# Reshaping a nanobody against an XRE family transcriptional regulator

The target was an XRE family transcriptional regulator from Nevskiaceae, possibly a single domain of it: MPRSRKSRYADEYRVLLELLADARIASGITQVELSKKTGTSQGMLSKIERGVVRIDMADLLDYIDGIGADPIAFMTSYLKAIGWKPSGKKRKS

The starting nanobody, numbered sequentially along its chain, was: QVQLVESGGALVQPGGSLRLSCAASGFSVSTEIMRWYRQAPGKEREWVAGMSGPVGIPSYEDSVKGRFTISRDDARNTVYLQMNSLKPEDTAVYYCNVKMSRSYWGQGTQVTVSS

Backbone model:
């Protein structure tokens, strides 16, 4: 088998984490500063960025907002980075 | 050799617009983290806007959201800052920055917003 569903999900999740960390670094905001803006502890943000703890959607939106990025633009970039395509077969079946 | 040259700073009235340019050499803007900072007289240099590496996700400091837009032209190797609805508190020297193994800075361009 080329790749299992779990393996593909792990690759796509790693891309998410890379984009988050790159965006925070681009913002010039430290994990400590972001923790003050979001209410998520610095230690937890570190674990999230390293992939030790998974980020849920609400925390993801708070992270993106806290670094001054637009959540819609971020998600568009993420979908592009993982090569996501809507299924043509789903639109009528 | 890494170089950043800012241009486009001017004197404008409140509510006006300016576009700053940062011409880069010695690296590709399409692969590096690019930022704009500003420094007003008597204040510390503060982050204004940034663009993440190859994917190019923009981010903004709270007071400029909705008024400023960072963008880049990979073919011209140039980063821009479009500044709309300018306020007197936007008066500062604006610096372009690239974050690589270390940070590199331009010389800055003066933006003055005064009636």
């Amino acid at each position: 088998m080329p790749r299992s569903r779990k393996s593909r999900y792990a690759d796509e999740y790693r891309v998410l984490l890379e984009l988050l960390a790159d965006a925070r670094i681009a913002s010039g905001i430290t994990q400590v500063e972001l923790s003050k803006k979001t209410g998520t502890s610095q230690g937890m943000l570190s674990k999230i960025e390293r992939g030790v703890v998974r980020i849920d959607m609400a925390d993801l939106l708070d992270y993106i907002d806290g670094i001054g990025a637009d959540p819609i633009a971020f998600m568009t970039s993420y979908l592009k980075a993982i090569g996501w395509k809507p299924s043509g077969k789903k639109r009528k079946s | 050799q890494v170089q950043l040259v800012e241009s486009g700073g001017a004197l404008v009235q409140p509510g006006g617009s300016l576009r700053l340019s940062c011409a880069a050499s010695g690296f590709s803007v399409s692969t590096e983290i690019m930022r704009w900072y500003r420094q007003a007289p008597g204040k510390e240099r503060e982050w204004v806007a940034g663009m993440s590496g190859p994917v190019g996700i923009p981010s903004y400091e709270d007071s400029v959201k909705g008024r400023f837009t960072i963008s880049r032209d990979d073919a011209r190797n140039t980063v821009y800052l479009q500044m709309n609805s300018l306020k007197p508190e936007d008066t500062a020297v604006y610096y372009c920055n690239v974050k690589m193994s270390r940070s590199y800075w331009g010389q800055g361009t003066q933006v003055t917003v005064s009636s």

Every structure and every rise or fall in binding described here came from computation, and none was checked by measurement.

## CDR1 and CDR2 along the target's helices

We began with I33V+G50S+I57S. In CDR1, I33 had rested on the target's I25 and A26. In CDR2, G50 had grazed target A26, and I57 had lain against target F74 and S77. Computed binding went down, so the starting sequence remained the working design. The mutant had no reliable placement on the target. Trimming hydrophobic side chains may have cost packing, or the serine at 50 may have been crowded.

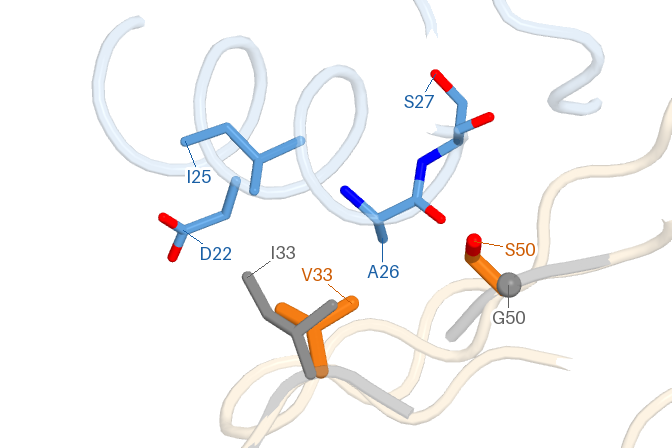
I33V and G50S, laid onto the earlier pose near target D22, I25, A26 and S27, with old side chains gray, new ones orange and target residues blue. Only one of the repeated predictions is pictured each time, with dashes for its possible hydrogen bonds; the text follows the consensus of the predictions, so the two can differ.

Next came P54R+I57L, both in CDR2. P54 had made no lasting contact, while I57 had touched target F74 and S77. Computed binding went up, and this became the working design. R54 formed a salt bridge with target E18, leaned on L19 and hydrogen-bonded through its backbone to D22, as did the binder's neighboring G53. L57 settled against target A69, A73 and F74. A positive charge beside an acidic stretch of helix was a plausible source of the gain, though leucine may have contributed.

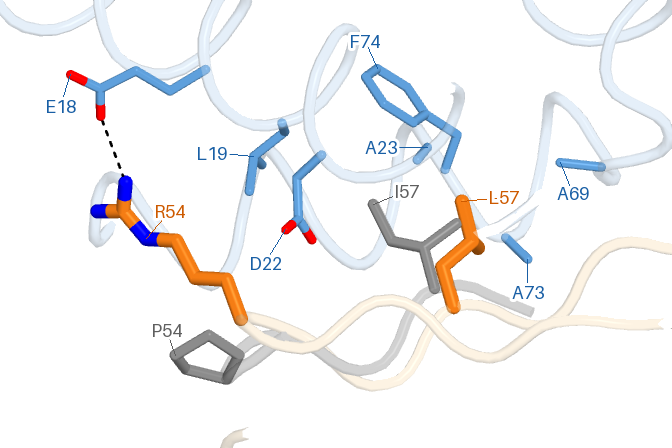
P54R and I57L beside target E18, L19, D22, A69, A73 and F74.

On that background we had S52A+L57F. S52 had sat against target D22, and L57 against target A69, A73 and F74. Computed binding rose sharply, and both changes were carried forward. A52 only brushed target D22 and A26, while F57 kept the leucine's partners. The binder's R54 now paired with both E18 and D22, although its G53 and W47 lost hydrogen bonds to target D22 and S27. The aromatic ring probably covered the hydrophobic patch more fully, and alanine may have left R54 freer to reach D22.

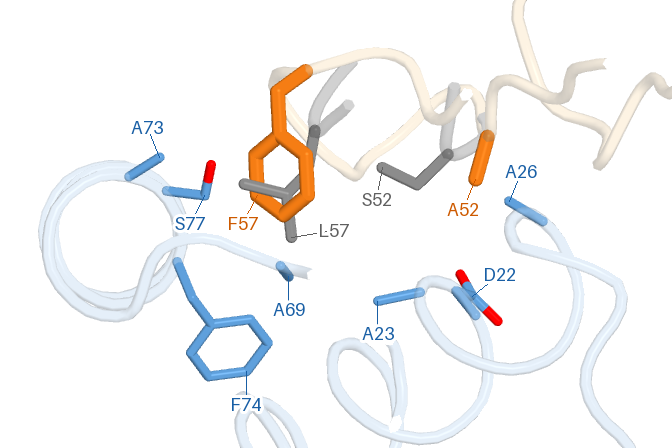
S52A and L57F among target D22, A26, A69, A73 and F74.

## The CDR2 loop and its neighbors

R54G+F57W changed the arginine that bridged to target E18 and D22, along with the ring on target A69, A73 and F74. Computed binding fell steeply, and the working design stood. No dependable complex emerged. Glycine could not supply the charge, and tryptophan may have been too large for the patch.

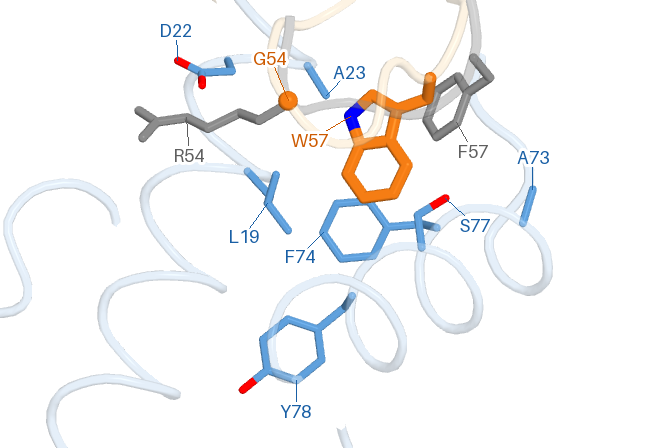
R54G and F57W near target L19, D22, A73, F74 and S77.

In R54F+V55E, the same salt-bridging arginine was replaced together with V55, which had packed against target D22 and A23. Here computed binding went far down, and we kept neither change. The model could not settle on a pose. Think of the charges: a positive group left and a negative one arrived beside the target's D22, which probably traded attraction for repulsion.

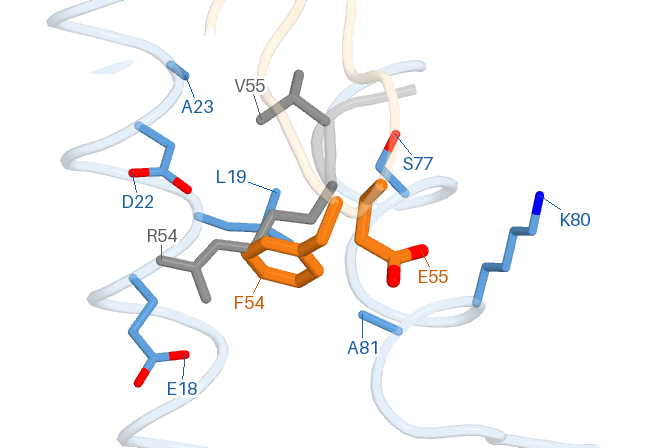
R54F and V55E near target E18, L19, D22, A23 and S77.

Then came I33E+R54G. I33 had covered target D22, I25 and A26, and R54 had paired with target E18 and D22. The result was a large drop in computed binding, with the working design unchanged. The mutant's position was uncertain. Besides losing the arginine, it put a carboxylate where it would likely face a partly hydrophobic, partly acidic surface.

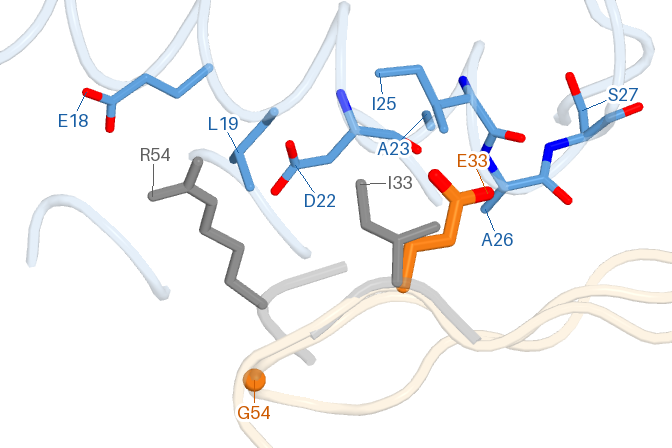
I33E and R54G, laid onto the earlier pose by target E18, D22, I25 and A26.

I33L+R54Q+F57L touched three sites: I33 on target D22, I25 and A26, R54 on the acidic pair, and F57 on target A69, A73 and F74. Computed binding again went down a long way, and the mutant was set aside. This time we had a pose to inspect. L33 no longer reached target A26, L57 let go of A69, and Q54 held nothing steadily. Glutamine is long and polar but uncharged, which suggested that hydrogen-bonding ability was no substitute for charge, though the thinner packing could also have mattered.

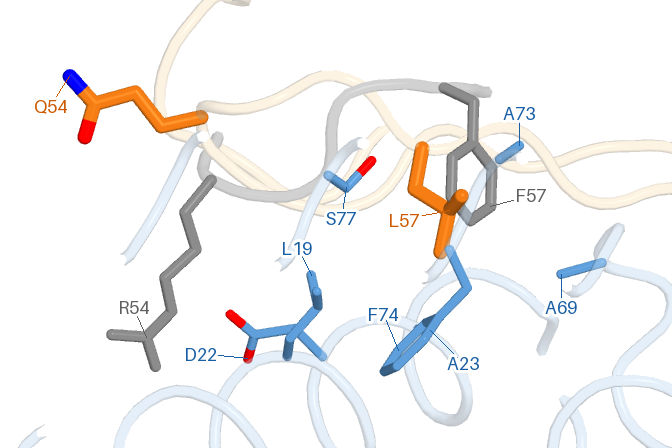
R54Q and F57L with target L19, D22, A69, A73 and F74.

The next mutant was R35K+G56R+F57I. R35 had hydrogen-bonded to the backbone of target I25 and packed against I25 and A26. G56 had made a backbone hydrogen bond to target S77, and F57 had occupied its hydrophobic patch. Computed binding dropped heavily, so none of these stayed. There was no trustworthy pose. Lysine lacks arginine's flat hydrogen-bonding group, a side chain at 56 could have strained the loop, and isoleucine offers less surface than a ring; any might have been responsible.

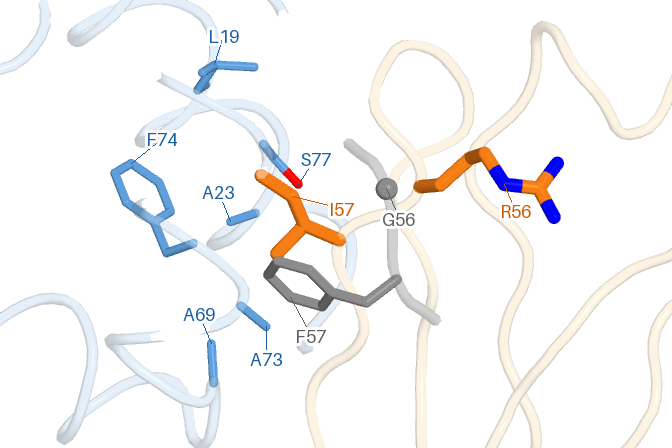
G56R and F57I near target A69, A73, F74 and S77.

G50L+R54I+G56Q replaced the glycine skimming target A26, the arginine on target E18 and D22, and the glycine bonded to target S77. Down went computed binding, by a wide margin, and the working design held. No convincing arrangement was found. The charge was gone, and both glycine sites now had to accommodate bulk for which there may have been no room.

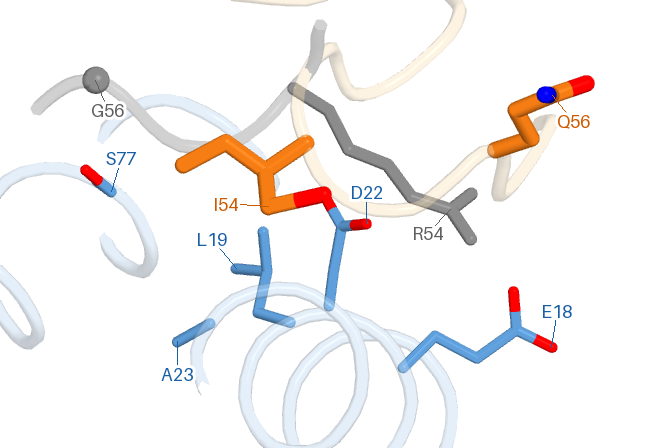
R54I and G56Q beside target E18, L19, D22 and S77.

With A52W+G56D, the old residues were an alanine lightly touching target D22 and A26 and the glycine whose backbone met target S77. Computed binding was much lower, and we discarded the pair. The complex could not be placed reliably, even though the binder still had R54. A light contact need not mean empty space: tryptophan probably collided with the helix, while aspartate added negative charge near an acidic surface.

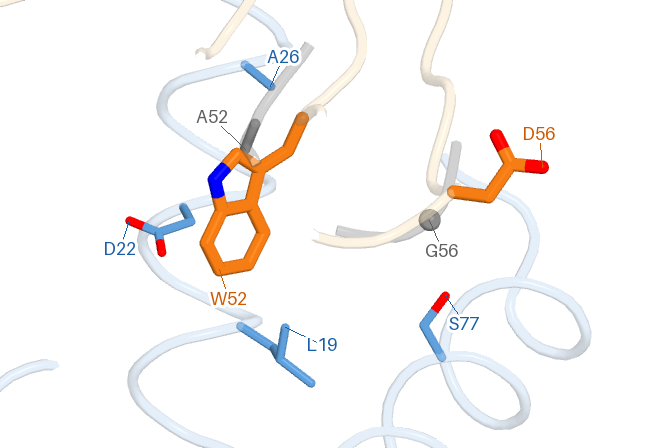
A52W and G56D near target L19, D22, A26 and S77.

G50R+R54M removed an arginine from one CDR2 position and introduced one at another. G50 had just reached target A26, and R54 had bridged to target E18 and D22. Computed binding went down markedly, leaving the working design as it was. Again the pose was undetermined. Keeping the net charge was evidently not enough; methionine could form no salt bridge, and arginine at 50 was likely cramped.

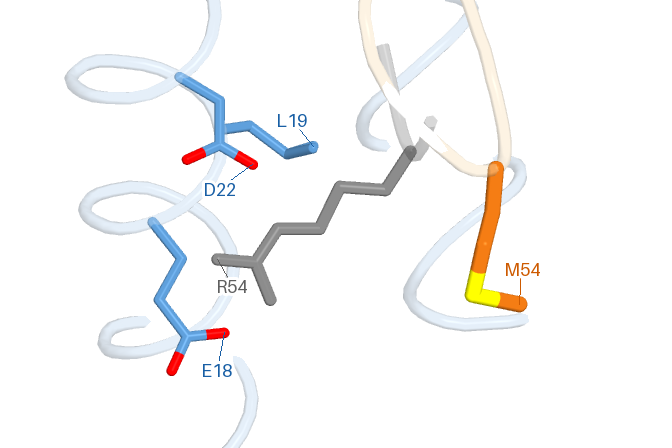
R54M, laid onto the earlier pose beside target E18, L19 and D22.

## Around the target's I25 and the acidic pair

I33V+P58I+K99A spanned all three CDRs. I33 had packed against target D22, I25 and A26, P58 had no regular partner, and K99 in CDR3 had leaned on target I25. Computed binding went up, and all three changes entered the working design. V33 kept the isoleucine's contacts, I58 remained out of contact, and A99 scarcely reached I25. Nearby, the binder's V55 gained target L19 and F74 while leaving D22, and its F57 gained A23. Replacing proline may have let CDR2 reseat itself, but these changes were not separated. Notice that I33V had also been in our first mutant, whose decline now looked more likely to have come from G50S or I57S.

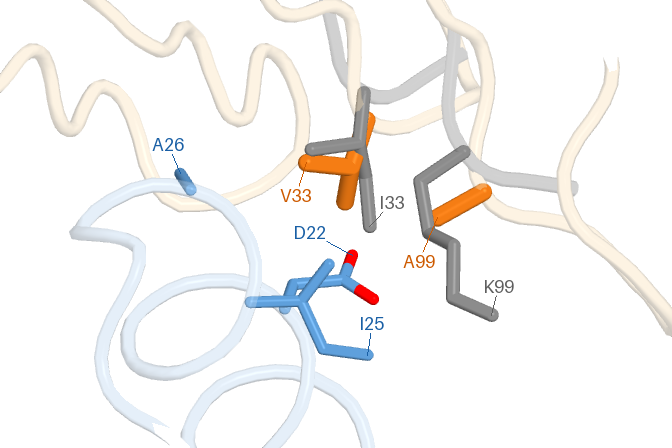
I33V and K99A next to target D22, I25 and A26.

From there we took G50V+R54G. As before, G50 had lain close to target A26, and R54 had paired with target E18 and D22. A steep fall in computed binding followed, and neither change was retained. The mutant had no clear docking position. Branched valine may have crowded a tight spot just as the salt bridges disappeared.

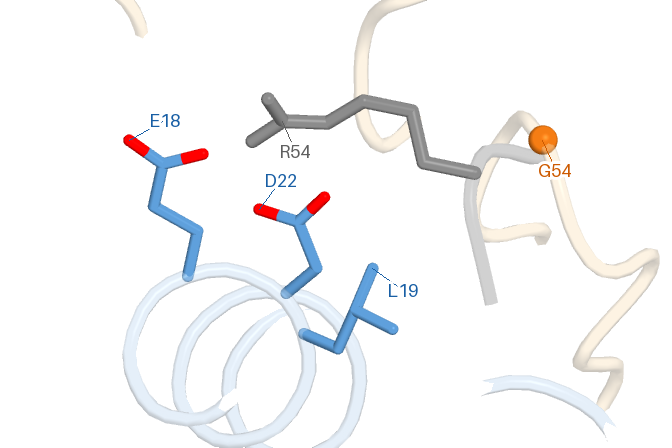
R54G, laid onto the earlier pose near target E18, L19 and D22.

R54L+V55A changed the salt-bridging arginine and the valine next door, which had packed against target L19, A23 and F74 with its backbone bonded to S77. Computed binding went down substantially, and we stayed with the working design. L54 merely brushed target L19 and S77. A55 preserved the backbone bond and the L19 contact but fell short of A23 and F74. The loop apparently stayed on the target while losing both charge pairing and hydrophobic filling.

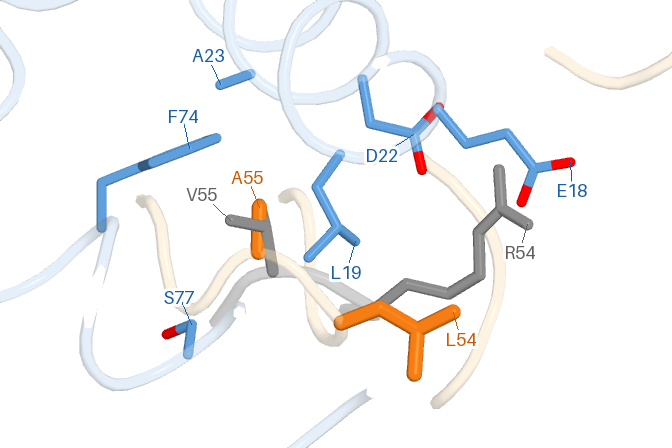
R54L and V55A among target E18, L19, D22, A23, F74 and S77.

R35L+R54D exchanged two arginines. R35 had packed against target I25 and bonded to its backbone, while R54 had engaged target E18 and D22. Computed binding sank far below that of the working design, which we kept. No credible pose remained. Leucine's side chain cannot donate a hydrogen bond, and aspartate would be expected to repel the acidic pair.

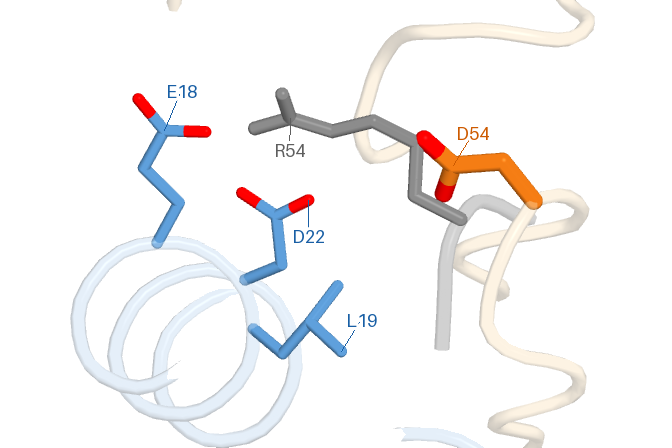
R54D, laid onto the earlier pose alongside target E18, L19 and D22.

R35S+R54W+V55Y replaced those same arginines, on target I25 and on the acidic pair, plus the valine on target L19, A23 and F74. Computed binding went strongly down, and the mutant was dropped. Yet the rings did find partners. W54 lay on target V15, L19 and A81, and Y55 bonded to the backbone of L19 while packing against L19, F74 and S77. S35 hardly touched target I25. The new aromatic contacts seemingly could not repay the loss of the arginines' interactions.

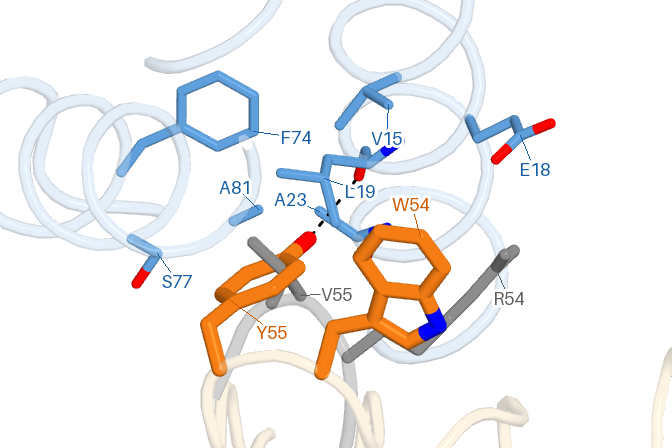
R54W and V55Y with target V15, E18, L19, F74, S77 and A81.

## The outer loops and the CDR2 contacts

T31R+E32N+S103D altered two CDR1 residues and one in CDR3, none of which had been in steady contact with the target. Computed binding stayed about level, and the working design was not replaced. The new residues made no lasting contacts either. These positions probably faced solvent, where shifting charges had little effect.

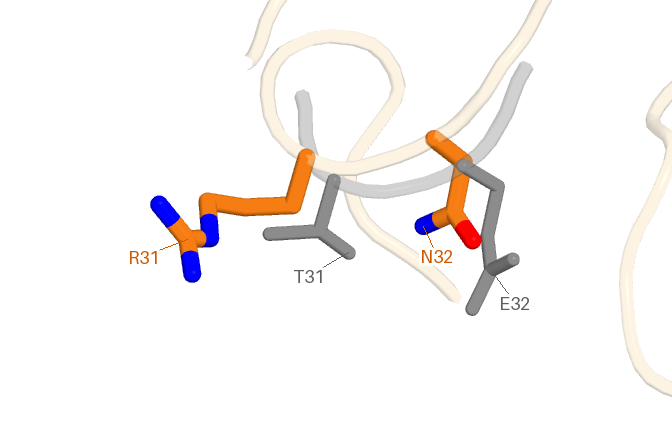
T31R and E32N, with no target residue near enough to be drawn.

F57L+S103E paired that noncontacting CDR3 serine with F57, which by now lay against target A23, S27, G68 and A69. Computed binding went down, and both changes were left out. L57 reached only target A23, E103 found no partner, and the binder's W47 lost its packing on target A26. Since an acid at 103 had been tolerated in the previous mutant, the missing ring was the likelier cause.

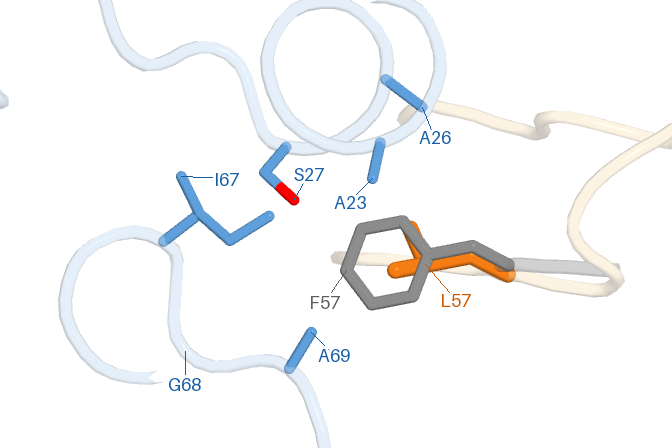
F57L among target A23, S27, G68 and A69.

In A52S+R54L, A52 had rested on target D22, and R54 had bridged to target E18 and D22. Computed binding fell a great deal, and the working design remained. S52 still touched D22, but L54 had no steady partner. The binder's V55 also lost target A23 and F74 and its backbone bond to S77. Because serine had been present at 52 when P54R+I57L raised computed binding, the arginine's removal was the stronger suspect, perhaps loosening the neighboring loop as well.

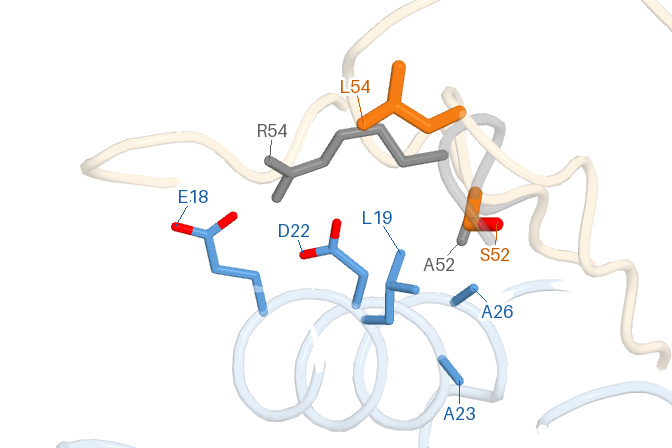
A52S and R54L near target E18, L19, D22 and A26.

## The whole interface

The best design was the one reached with I33V+P58I+K99A. Relative to the start it carried I33V+S52A+P54R+I57F+P58I+K99A, its computed binding was far higher, and its interface was modelled with confidence.

Its sequence was: QVQLVESGGALVQPGGSLRLSCAASGFSVSTEVMRWYRQAPGKEREWVAGMAGRVGFISYEDSVKGRFTISRDDARNTVYLQMNSLKPEDTAVYYCNVAMSRSYWGQGTQVTVSS

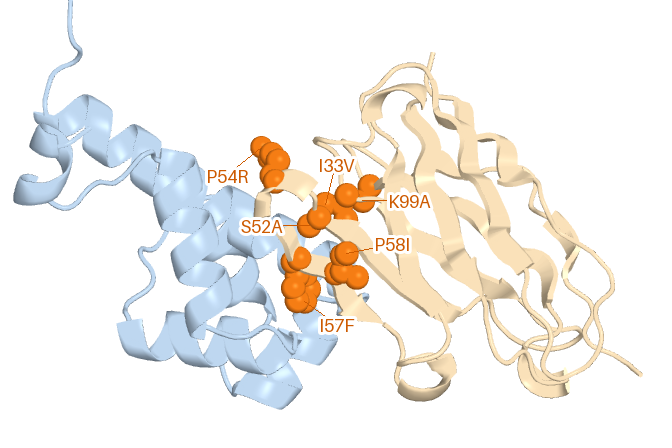
The final complex, with the target pale blue, the binder pale orange and the side chains that differ from the start as orange spheres.

So what did this target want? The predictions favored arginine at binder position 54, facing the target's E18 and D22. Every mutant that gave it up lost heavily in computed binding, although each carried other changes too. Beside it, they favored hydrophobic packing: valine at 55 against target L19, A23 and F74, and phenylalanine at 57 against target A23, S27, G68 and A69.

Around the target's I25 and A26, the modelled interface relied on a compact hydrophobic residue at binder position 33 and on the binder's R35 and framework W47, both bonding to the target's backbone. W47 itself was never varied. Small residues were preferred where the binder ran close to the target: glycine at 50 and 56, and alanine at 52. The binder's I58 and A99 came with a predicted gain but had no clear individual role, while 31, 32 and 103 appeared tolerant.

The predictions argued against adding bulk at 50, 52 or 56, putting acids at 33 or 54 through 56, shrinking the ring at 57, and trading the arginines at 35 and 54 for other residues, even ones that found new packing.